Q: The target is a DUF2383 domain-containing protein from Actinomycetota: MSYTTEEGRERILGDIALAADQLALAVAALGEAYEELDERTADQLESALFRPASQAYGRLRRTHAEFAQRSGLPGQSFERSSGGMHSADPRVYVERAVQAIEEADHVLAELQDSMLPVEVGDRELREGLSAVREAIGNLPAHAQRLMRAQGR

The starting binder is a nanobody: EVQLVESGGGVVQPGGSLRLSCAASGFTFSKKIMSWVRQAPGKGPEWVSSIFFSSGYALYADSVKGRFTISRDNSKNTLYLQMNSLRPEDTALYYCARDVIFQALLGLPIYLDHSSQGTLVTVSS

Co-folded model of the target and the binder:
Amino acid sequence: MSYTTEEGRERILGDIALAADQLALAVAALGEAYEELDERTADQLESALFRPASQAYGRLRRTHAEFAQRSGLPGQSFERSSGGMHSADPRVYVERAVQAIEEADHVLAELQDSMLPVEVGDRELREGLSAVREAIGNLPAHAQRLMRAQGR
Amino acid sequence: EVQLVESGGGVVQPGGSLRLSCAASGFTFSKKIMSWVRQAPGKGPEWVSSIFFSSGYALYADSVKGRFTISRDNSKNTLYLQMNSLRPEDTALYYCARDVIFQALLGLPIYLDHSSQGTLVTVSS
């Protein structure tokens, strides 16, 4: 893959923005599920899913902004998703959150596999990417266990 | 009928503190994510903070993080915002609201699902 250092860093920022947008969608969907669940299950969802996803989102946003600043590049806009989700079924919201988390993890994994963070990134960028992936990697499995325990 | 009544605003110098309250009625307060939203003159609503109802987990806009603290007392159906180290850019009409954090995170327009007067905070020397 042939690119300038600036082009490589712009791709890094773009991929992070895409992943951050997916984590924002996941957080929103988990919040909708939270309000539709009984108190015990809502507490489990909040501690096992919502809090880690929100913290990962914040870390990813910070990683993006700090890398852009260190690189002398303008930050990229985070895309907004429009349109409503109208369901009283919390499983629908949890499923949407899982899909978004898996997509965010996929984008970050492909970014790491591209070697761009090694070739044109820095240590703080790589640490931020790894921390986010560590925080979100098991969340889909946690969501499946939570929903199976409620539905059994 | 849902009612949210804000209070505790006032005029304060930069670096000062204020504590806002929001009295809630007409819904099950203890089962709702509650938020503070502010609107500066000539600007649209800005999400400030939200608090979950079971654990008390809280989220803040970057512009207020470390300076503001949201809290709630479910036994009194009351939401609070402690504002420290106030700056002129915090000048706004402050509203409490139900369930607006998701619009804020998605960058969507914030819609308040009730009418209230808010409470005015003015930070000036």
């Amino acid at each position: 893959m042939s690119y300038t250092t600036e082009e490589g860093r712009e791709r890094i920022l773009g991929d992070i923005a895409l992943a951050a947008d997916q984590l924002a969608l996941a957080v929103a969907a988990l919040g909708e599920a939270y309000e539709e669940l009984d108190e015990r299950t809502a507490d489990q969802l909040e501690s096992a899913l919502f809090r880690p996803a929100s913290q990962a989102y914040g870390r990813l946003r910070r990683t993006h902004a700090e890398f852009a600043q260190r690189s002398g590049l303008p930050g990229q806009s985070f895309e907004r998703s429009s349109g409503g989700m109208h369901s009283a079924d919390p499983r629908v919201y949890v499923e949407r959150a899982v899909q978004a988390i898996e997509e965010a993890d996929h984008v970050l994994a492909e970014l790491q596999d591209s070697m761009l963070p090694v070739e044109v990134g820095d240590r703080e960028l790589r640490e931020g990417l790894s921390a986010v992936r560590e925080a979100i990697g098991n969340l889909p499995a946690h969501a499946q266990r939570l929903m199976r325990a409620q539905g059994r | 009928e849902v009612q949210l009544v804000e209070s505790g605003g006032g005029v304060v110098q930069p670096g000062g503190s204020l504590r806002l309250s929001c009295a809630a009625s007409g819904f099950t307060f203890s089962k709702k994510i509650m938020s503070w939203v502010r609107q500066a003159p000539g600007k649209g609503p800005e999400w400030v903070s939200s608090i979950f109802f079971s654990s008390g987990y809280a989220l803040y806009a970057d512009s207020v993080k470390g300076r503001f603290t949201i809290s709630r007392d479910n036994s009194k159906n009351t939401l609070y915002l402690q504002m420290n180290s106030l700056r002129p850019e915090d000048t706004a009409l402050y509203y409490c609201a139900r369930d607006v954090i998701f619009q804020a995170l998605l960058g969507l327009p914030i819609y308040l699902d009730h009418s209230s007067q808010g409470t005015l905070v003015t930070v000036s020397s």

How does it sit on the target?

A: It has no reliably predicted placement. Nothing here is measured: structures and binding effects alike come from a model. Numbering runs sequentially along each chain, not by an antibody scheme.

Q: What does Phe102Leu do to the nanobody?

A: With no settled pose, Phe102 has no contacts to assign. Predicted binding is essentially unchanged. The smaller hydrophobic residue leaves the placement uncertain, and the starting design remains the current lead.

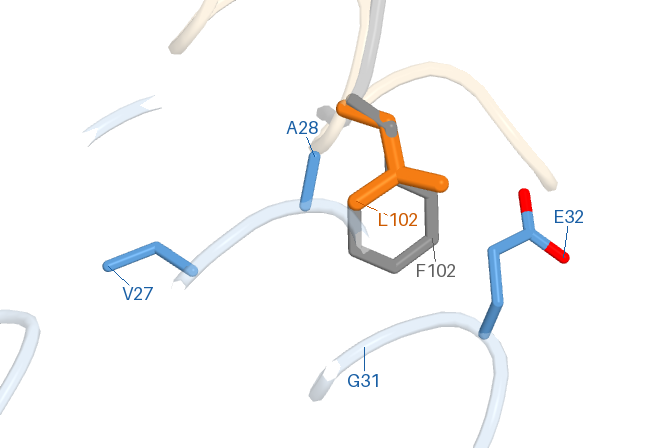
Phe102Leu, with the old side chain in gray, the new one in orange, and target Val27, Ala28, Gly31 and Glu32 in blue. In every panel, a dashed line is a polar contact in that particular model; the description keeps to bonds found in a majority of the models.

Q: And Gly107Gln?

A: Gly107 likewise has no dependable partners. Predicted affinity stays about level, and the pose is still unresolved, so the glutamine is not kept.

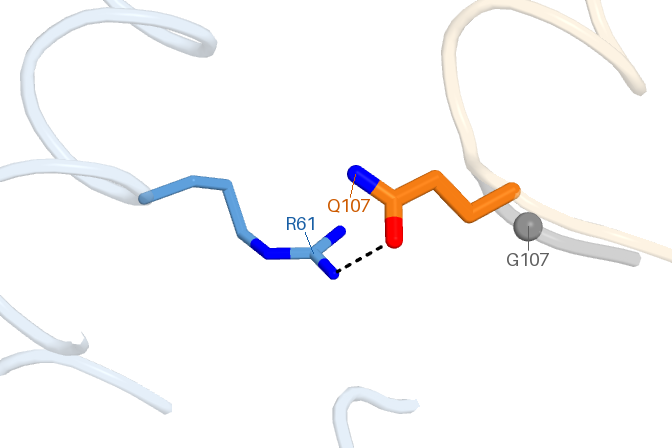
Gly107Gln near target Arg61, with the old binder laid onto the new pose.

Q: What about Ser54Trp?

A: The binder's Ser54 also lacks assignable contacts. This mutant's predicted binding is far stronger, and it becomes the current lead. The nanobody now has a defined pose, with Trp54 lying against target Tyr34 and Glu39 and making a backbone hydrogen bond to Tyr34. A large side chain probably supplies an anchoring surface that serine cannot.

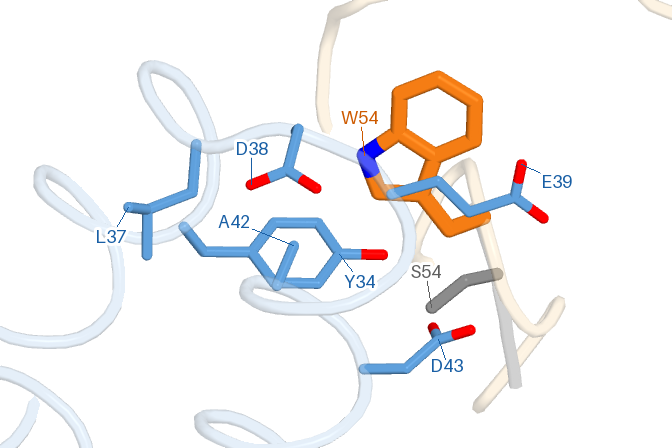
Ser54Trp among target Tyr34, Leu37, Glu39, Ala42 and Asp43.

Q: How does Gly107Trp fare?

A: Gly107 makes no consistent contact with the target. Predicted affinity falls, so glycine stays. The tryptophan does reach target Arg61, but fitting its bulk into the loop may cost more than that contact returns.

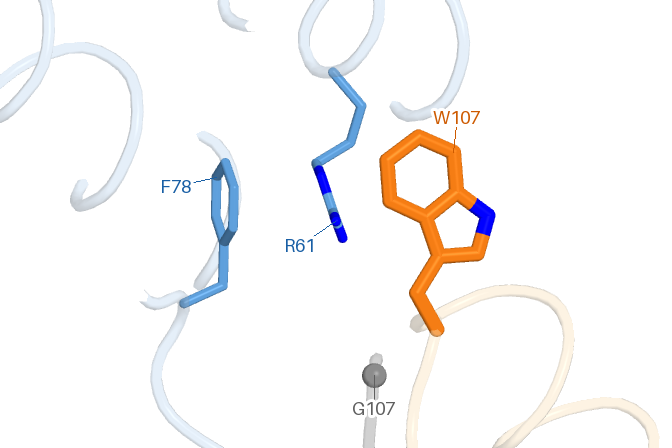
Gly107Trp beside target Arg61 and Phe78.

Q: What happens with Phe52Leu and Phe102Lys together?

A: Phe52 rests on target Tyr34, Glu46 and Phe50, and Phe102 on target Ala28 and Gly31. The pair is predicted to boost binding greatly, and both carry forward. Leu52 keeps the same partners, while Lys102 lies along Ala28 and hydrogen-bonds to the backbone of target Ser82. Binder Ile33 now meets Gly31, although binder Lys65 nears the similarly charged target Arg62. Lysine may suit this spot by combining a nonpolar stem with a polar tip, but neither mutation can be credited alone.

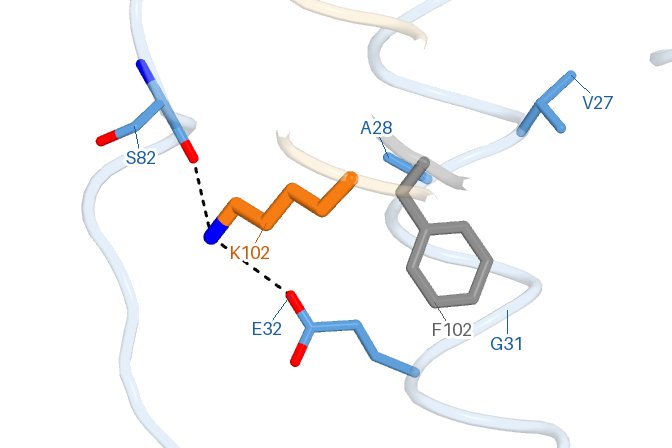
Phe102Lys with target Val27, Ala28, Gly31, Glu32 and Ser82.

Q: And Ile33Met, Tyr57Asn, Leu105Asp and Leu106Tyr?

A: Ile33 contacts target Gly31, Tyr34 and Glu35, with a backbone hydrogen bond to Glu35. Binder Tyr57 covers target Glu46, Phe50 and Arg51; Leu105 touches target Val27; and Leu106 meets target Ala24, Leu25 and Arg80. Predicted binding is much weaker, and the mutant is dropped. No reliable pose remains. Putting a charge against valine and removing an aromatic ring are plausible causes, though the four effects cannot be separated.

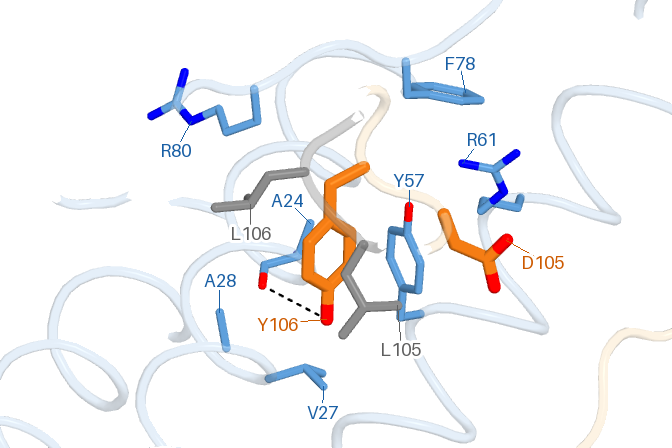
Leu106Tyr and Leu105Asp with target Ala24, Val27, Ala28 and Arg80.

Q: What does Phe53His do?

A: Phe53 leans on target Tyr34 and Glu35 and has a backbone hydrogen bond to Tyr34. Predicted binding is reduced, so the current lead stands. Histidine touches both neighbours but loses the hydrogen bond, suggesting that backbone positioning matters here.

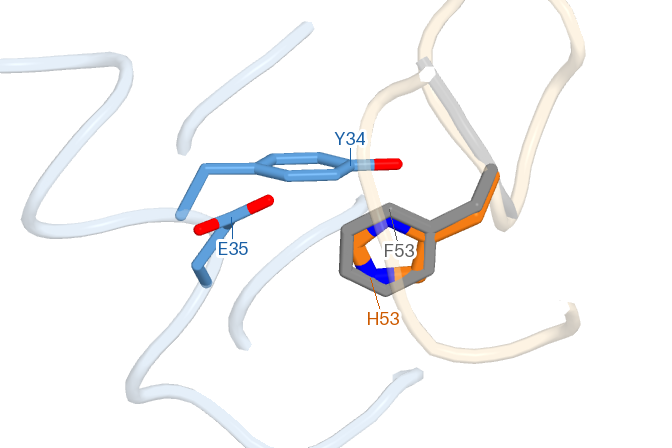
Phe53His next to target Tyr34 and Glu35.

Q: And Trp54Arg?

A: Trp54 sits against target Tyr34 and Glu39, with its backbone bond to Tyr34. Predicted affinity rises, making this the current lead. Arg54 preserves those contacts, reaches target Ala42, and forms salt bridges with target Glu39 and Asp43. It seems long enough to replace tryptophan's packing while adding a charge that complements this acidic patch.

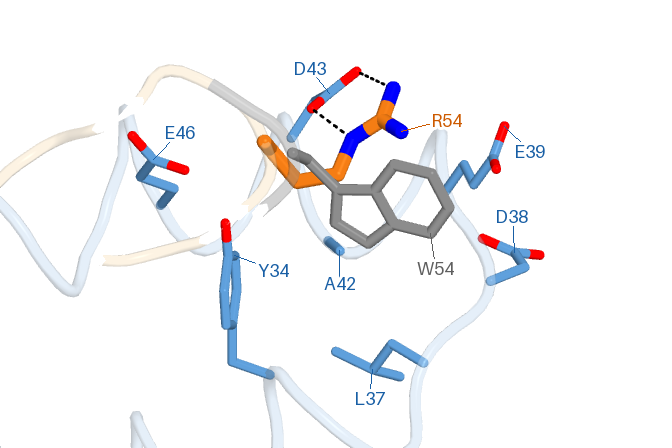
Trp54Arg amid target Tyr34, Glu39, Ala42, Asp43 and Glu46.

Q: What comes of Phe53Gly, Ile101Leu, Gln103Ala and Gly107Asn?

A: Phe53 still contacts target Tyr34 and Glu35, Ile101 only grazes target Phe50, and Gln103 and Gly107 have no stable partners. Predicted binding is improved, and all four join the current lead. Gly53 retains the backbone bond to Tyr34, Leu101 settles onto Phe50, Ala103 stays free, and Asn107 brushes target Glu79 and Arg80.

Binder Ser30 and Lys31 now engage target Glu39, and binder Lys32 presses against Glu35. Arg54 gives up its packing and backbone bond with Tyr34, while binder Lys65 no longer crowds target Arg62. Removing the ring may let neighbouring loops sit closer, but better packing by leucine could matter too.

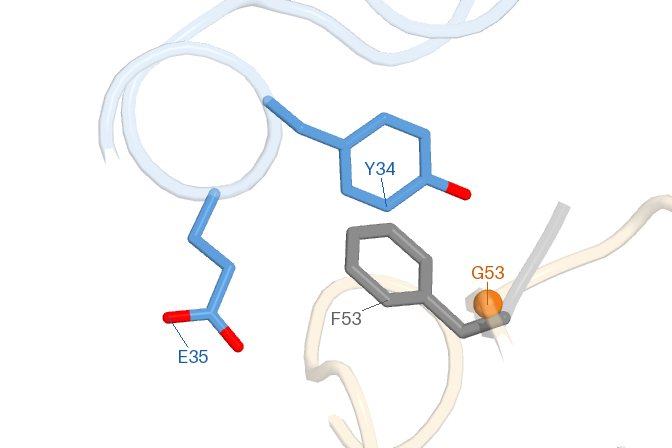
Phe53Gly alongside target Tyr34 and Glu35.

Q: How about Ser30Ile, Leu52Ile, Gly53Asn and Leu105Phe?

A: Ser30 hydrogen-bonds to target Glu39, and Gly53 to target Tyr34. Leu52 contacts target Tyr34, Glu46 and Phe50, and Leu105 target Val27 and Ala28. Predicted affinity falls sharply, and none is kept. Both hydrogen bonds disappear: Ile30 only skims Glu39, and Asn53 merely rests on Tyr34. Ile52 loses Tyr34, and Phe105 shifts onto target Ala24, Val27 and Tyr57. Binder Lys31, Arg54 and Leu108 shed contacts too. A loosened hold around Tyr34 and Glu39 is a likely contributor.

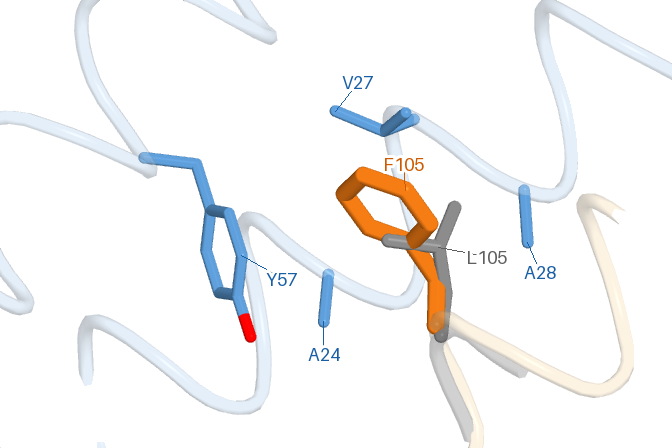
Leu105Phe with target Ala24, Val27, Ala28 and Tyr57.

Q: And Ser30Tyr on its own?

A: Ser30 has that hydrogen bond to target Glu39. Predicted binding is about the same, so serine remains. Tyr30 keeps the bond and adds packing, but Glu39 loses its contact with binder Lys31 and its salt bridge to binder Arg54. The gains and losses may cancel.

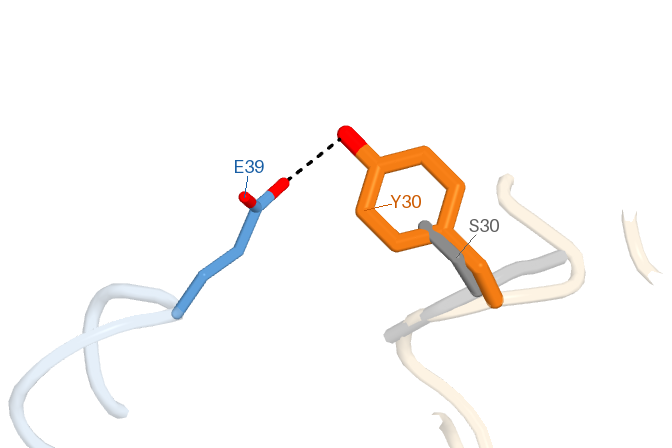
Ser30Tyr beside target Glu39.

Q: What do Arg54Met, Tyr57Asp, Leu105Ile and Leu106Asp do?

A: Arg54 pairs with target Glu39 and Asp43 and hydrogen-bonds to target Tyr34. Binder Tyr57 lies on target Phe50, Arg51 and Ser54, hydrogen-bonding to that serine. The two leucines cover target Ala24, Leu25, Val27 and Ala28. The set is predicted to diminish binding severely and is discarded. The placement becomes uncertain, plausibly because methionine cannot form salt bridges and the aspartates put charge where nonpolar surfaces met.

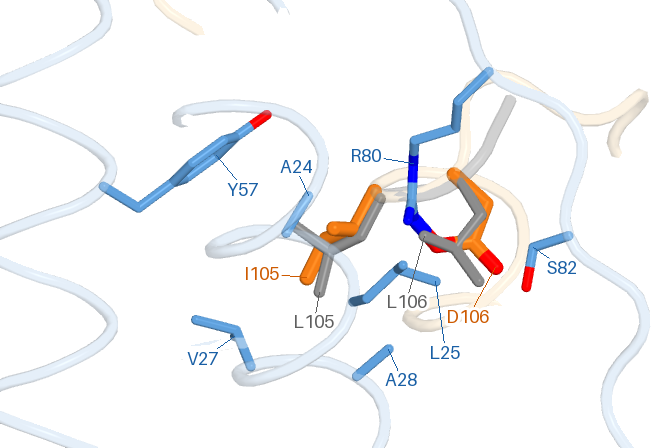
Leu106Asp and Leu105Ile with target Ala24, Leu25, Val27 and Ala28.

Q: What about Lys32Arg, Ile33Glu, Asn107Gly and Leu108Gly?

A: Lys32 lies against target Glu35 in a salt bridge, and Ile33 sits on target Gly31, Tyr34 and Glu35. Asn107 grazes target Glu79 and Arg80, and Leu108 contacts target Ser82. Predicted binding is far weaker, leaving the current lead in place. Arg32 keeps the salt bridge, but Glu33, despite retaining its backbone bond, loses the packing and brings negative charge beside Glu35. Neither glycine holds the target, and binder Ser30, Lys31 and Arg54 lose contacts. Repulsion and lost packing probably both contribute.

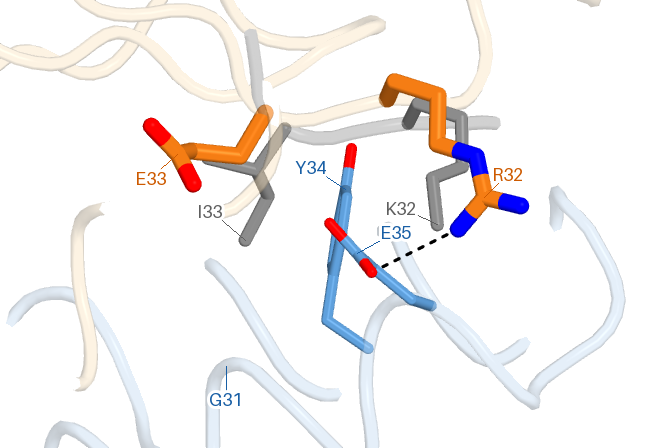
Ile33Glu and Lys32Arg near target Gly31, Tyr34 and Glu35.

Q: And Asp113Gln?

A: Asp113 has no lasting contact with the target. Predicted affinity hardly moves, and the mutation is not adopted. Glutamine finds no partner either, as fits a position outside the interface.

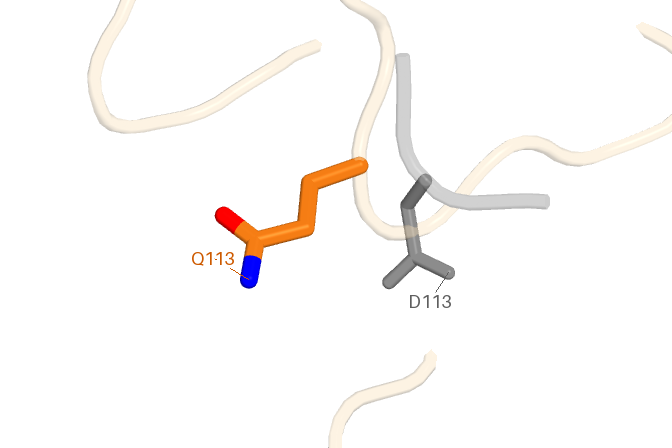
Asp113Gln, with no target residue close enough to draw.

Q: How do Leu52Phe, Tyr57Phe, Asn107Gly and Leu108Lys fare?

A: Leu52 touches target Tyr34, Glu46 and Phe50, and binder Tyr57 target Phe50, Arg51 and Ser54. Asn107 brushes target Glu79 and Arg80, and Leu108 rests on target Ser82. Predicted binding is reduced, so these are left out. Phe52 keeps the same partners, but Phe57, lacking the hydroxyl, loses its hydrogen bond and packing with target Ser54. Gly107 and Lys108 only skim the target loop around Arg80, and binder Leu101 leaves Phe50. Several small losses may add up.

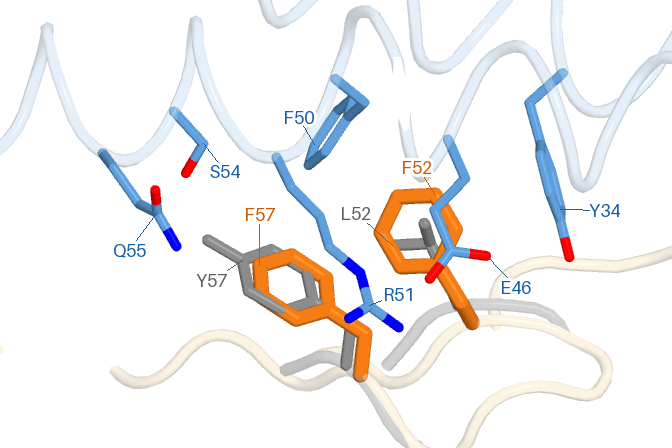
Tyr57Phe and Leu52Phe with target Tyr34, Glu46, Phe50, Arg51 and Ser54.

Q: Which design ranks best overall?

A: The one carrying Phe52Leu, Phe53Gly, Ser54Arg, Ile101Leu, Phe102Lys, Gln103Ala and Gly107Asn. Its predicted binding is far stronger than the start's, with a confidently modelled interface. Its sequence is: EVQLVESGGGVVQPGGSLRLSCAASGFTFSKKIMSWVRQAPGKGPEWVSSILGRSGYALYADSVKGRFTISRDNSKNTLYLQMNSLRPEDTALYYCARDVLKAALLNLPIYLDHSSQGTLVTVSS

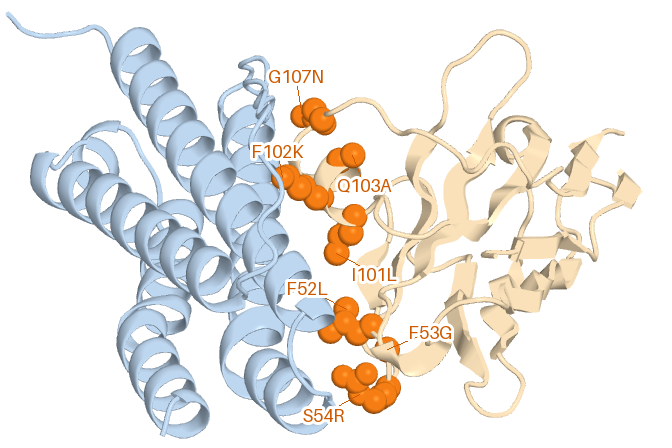
The whole final complex, with the target pale blue, the binder pale orange and side chains that differ from the start as orange spheres.

Q: So what does this target want from a binder?

A: The predictions favor positive charge facing its acidic residues: Arg54 for target Glu39 and Asp43, and Lys32 for target Glu35, supported by a hydrogen-bond donor at binder position 30. Around target Tyr34 and Phe50, they favor aliphatic side chains at binder positions 33, 52 and 101, tyrosine at 57, and a residue at 53, such as glycine, that preserves the backbone hydrogen bond. The target's nonpolar patch from Ala24 to Ala28 suits leucines at binder positions 105 and 106, with Lys102 at its edge.

They disfavor histidine at binder position 53 and tryptophan at 107. Acidic residues at 33, 57, 105 and 106 also look worth avoiding, though that evidence comes only from combined mutations.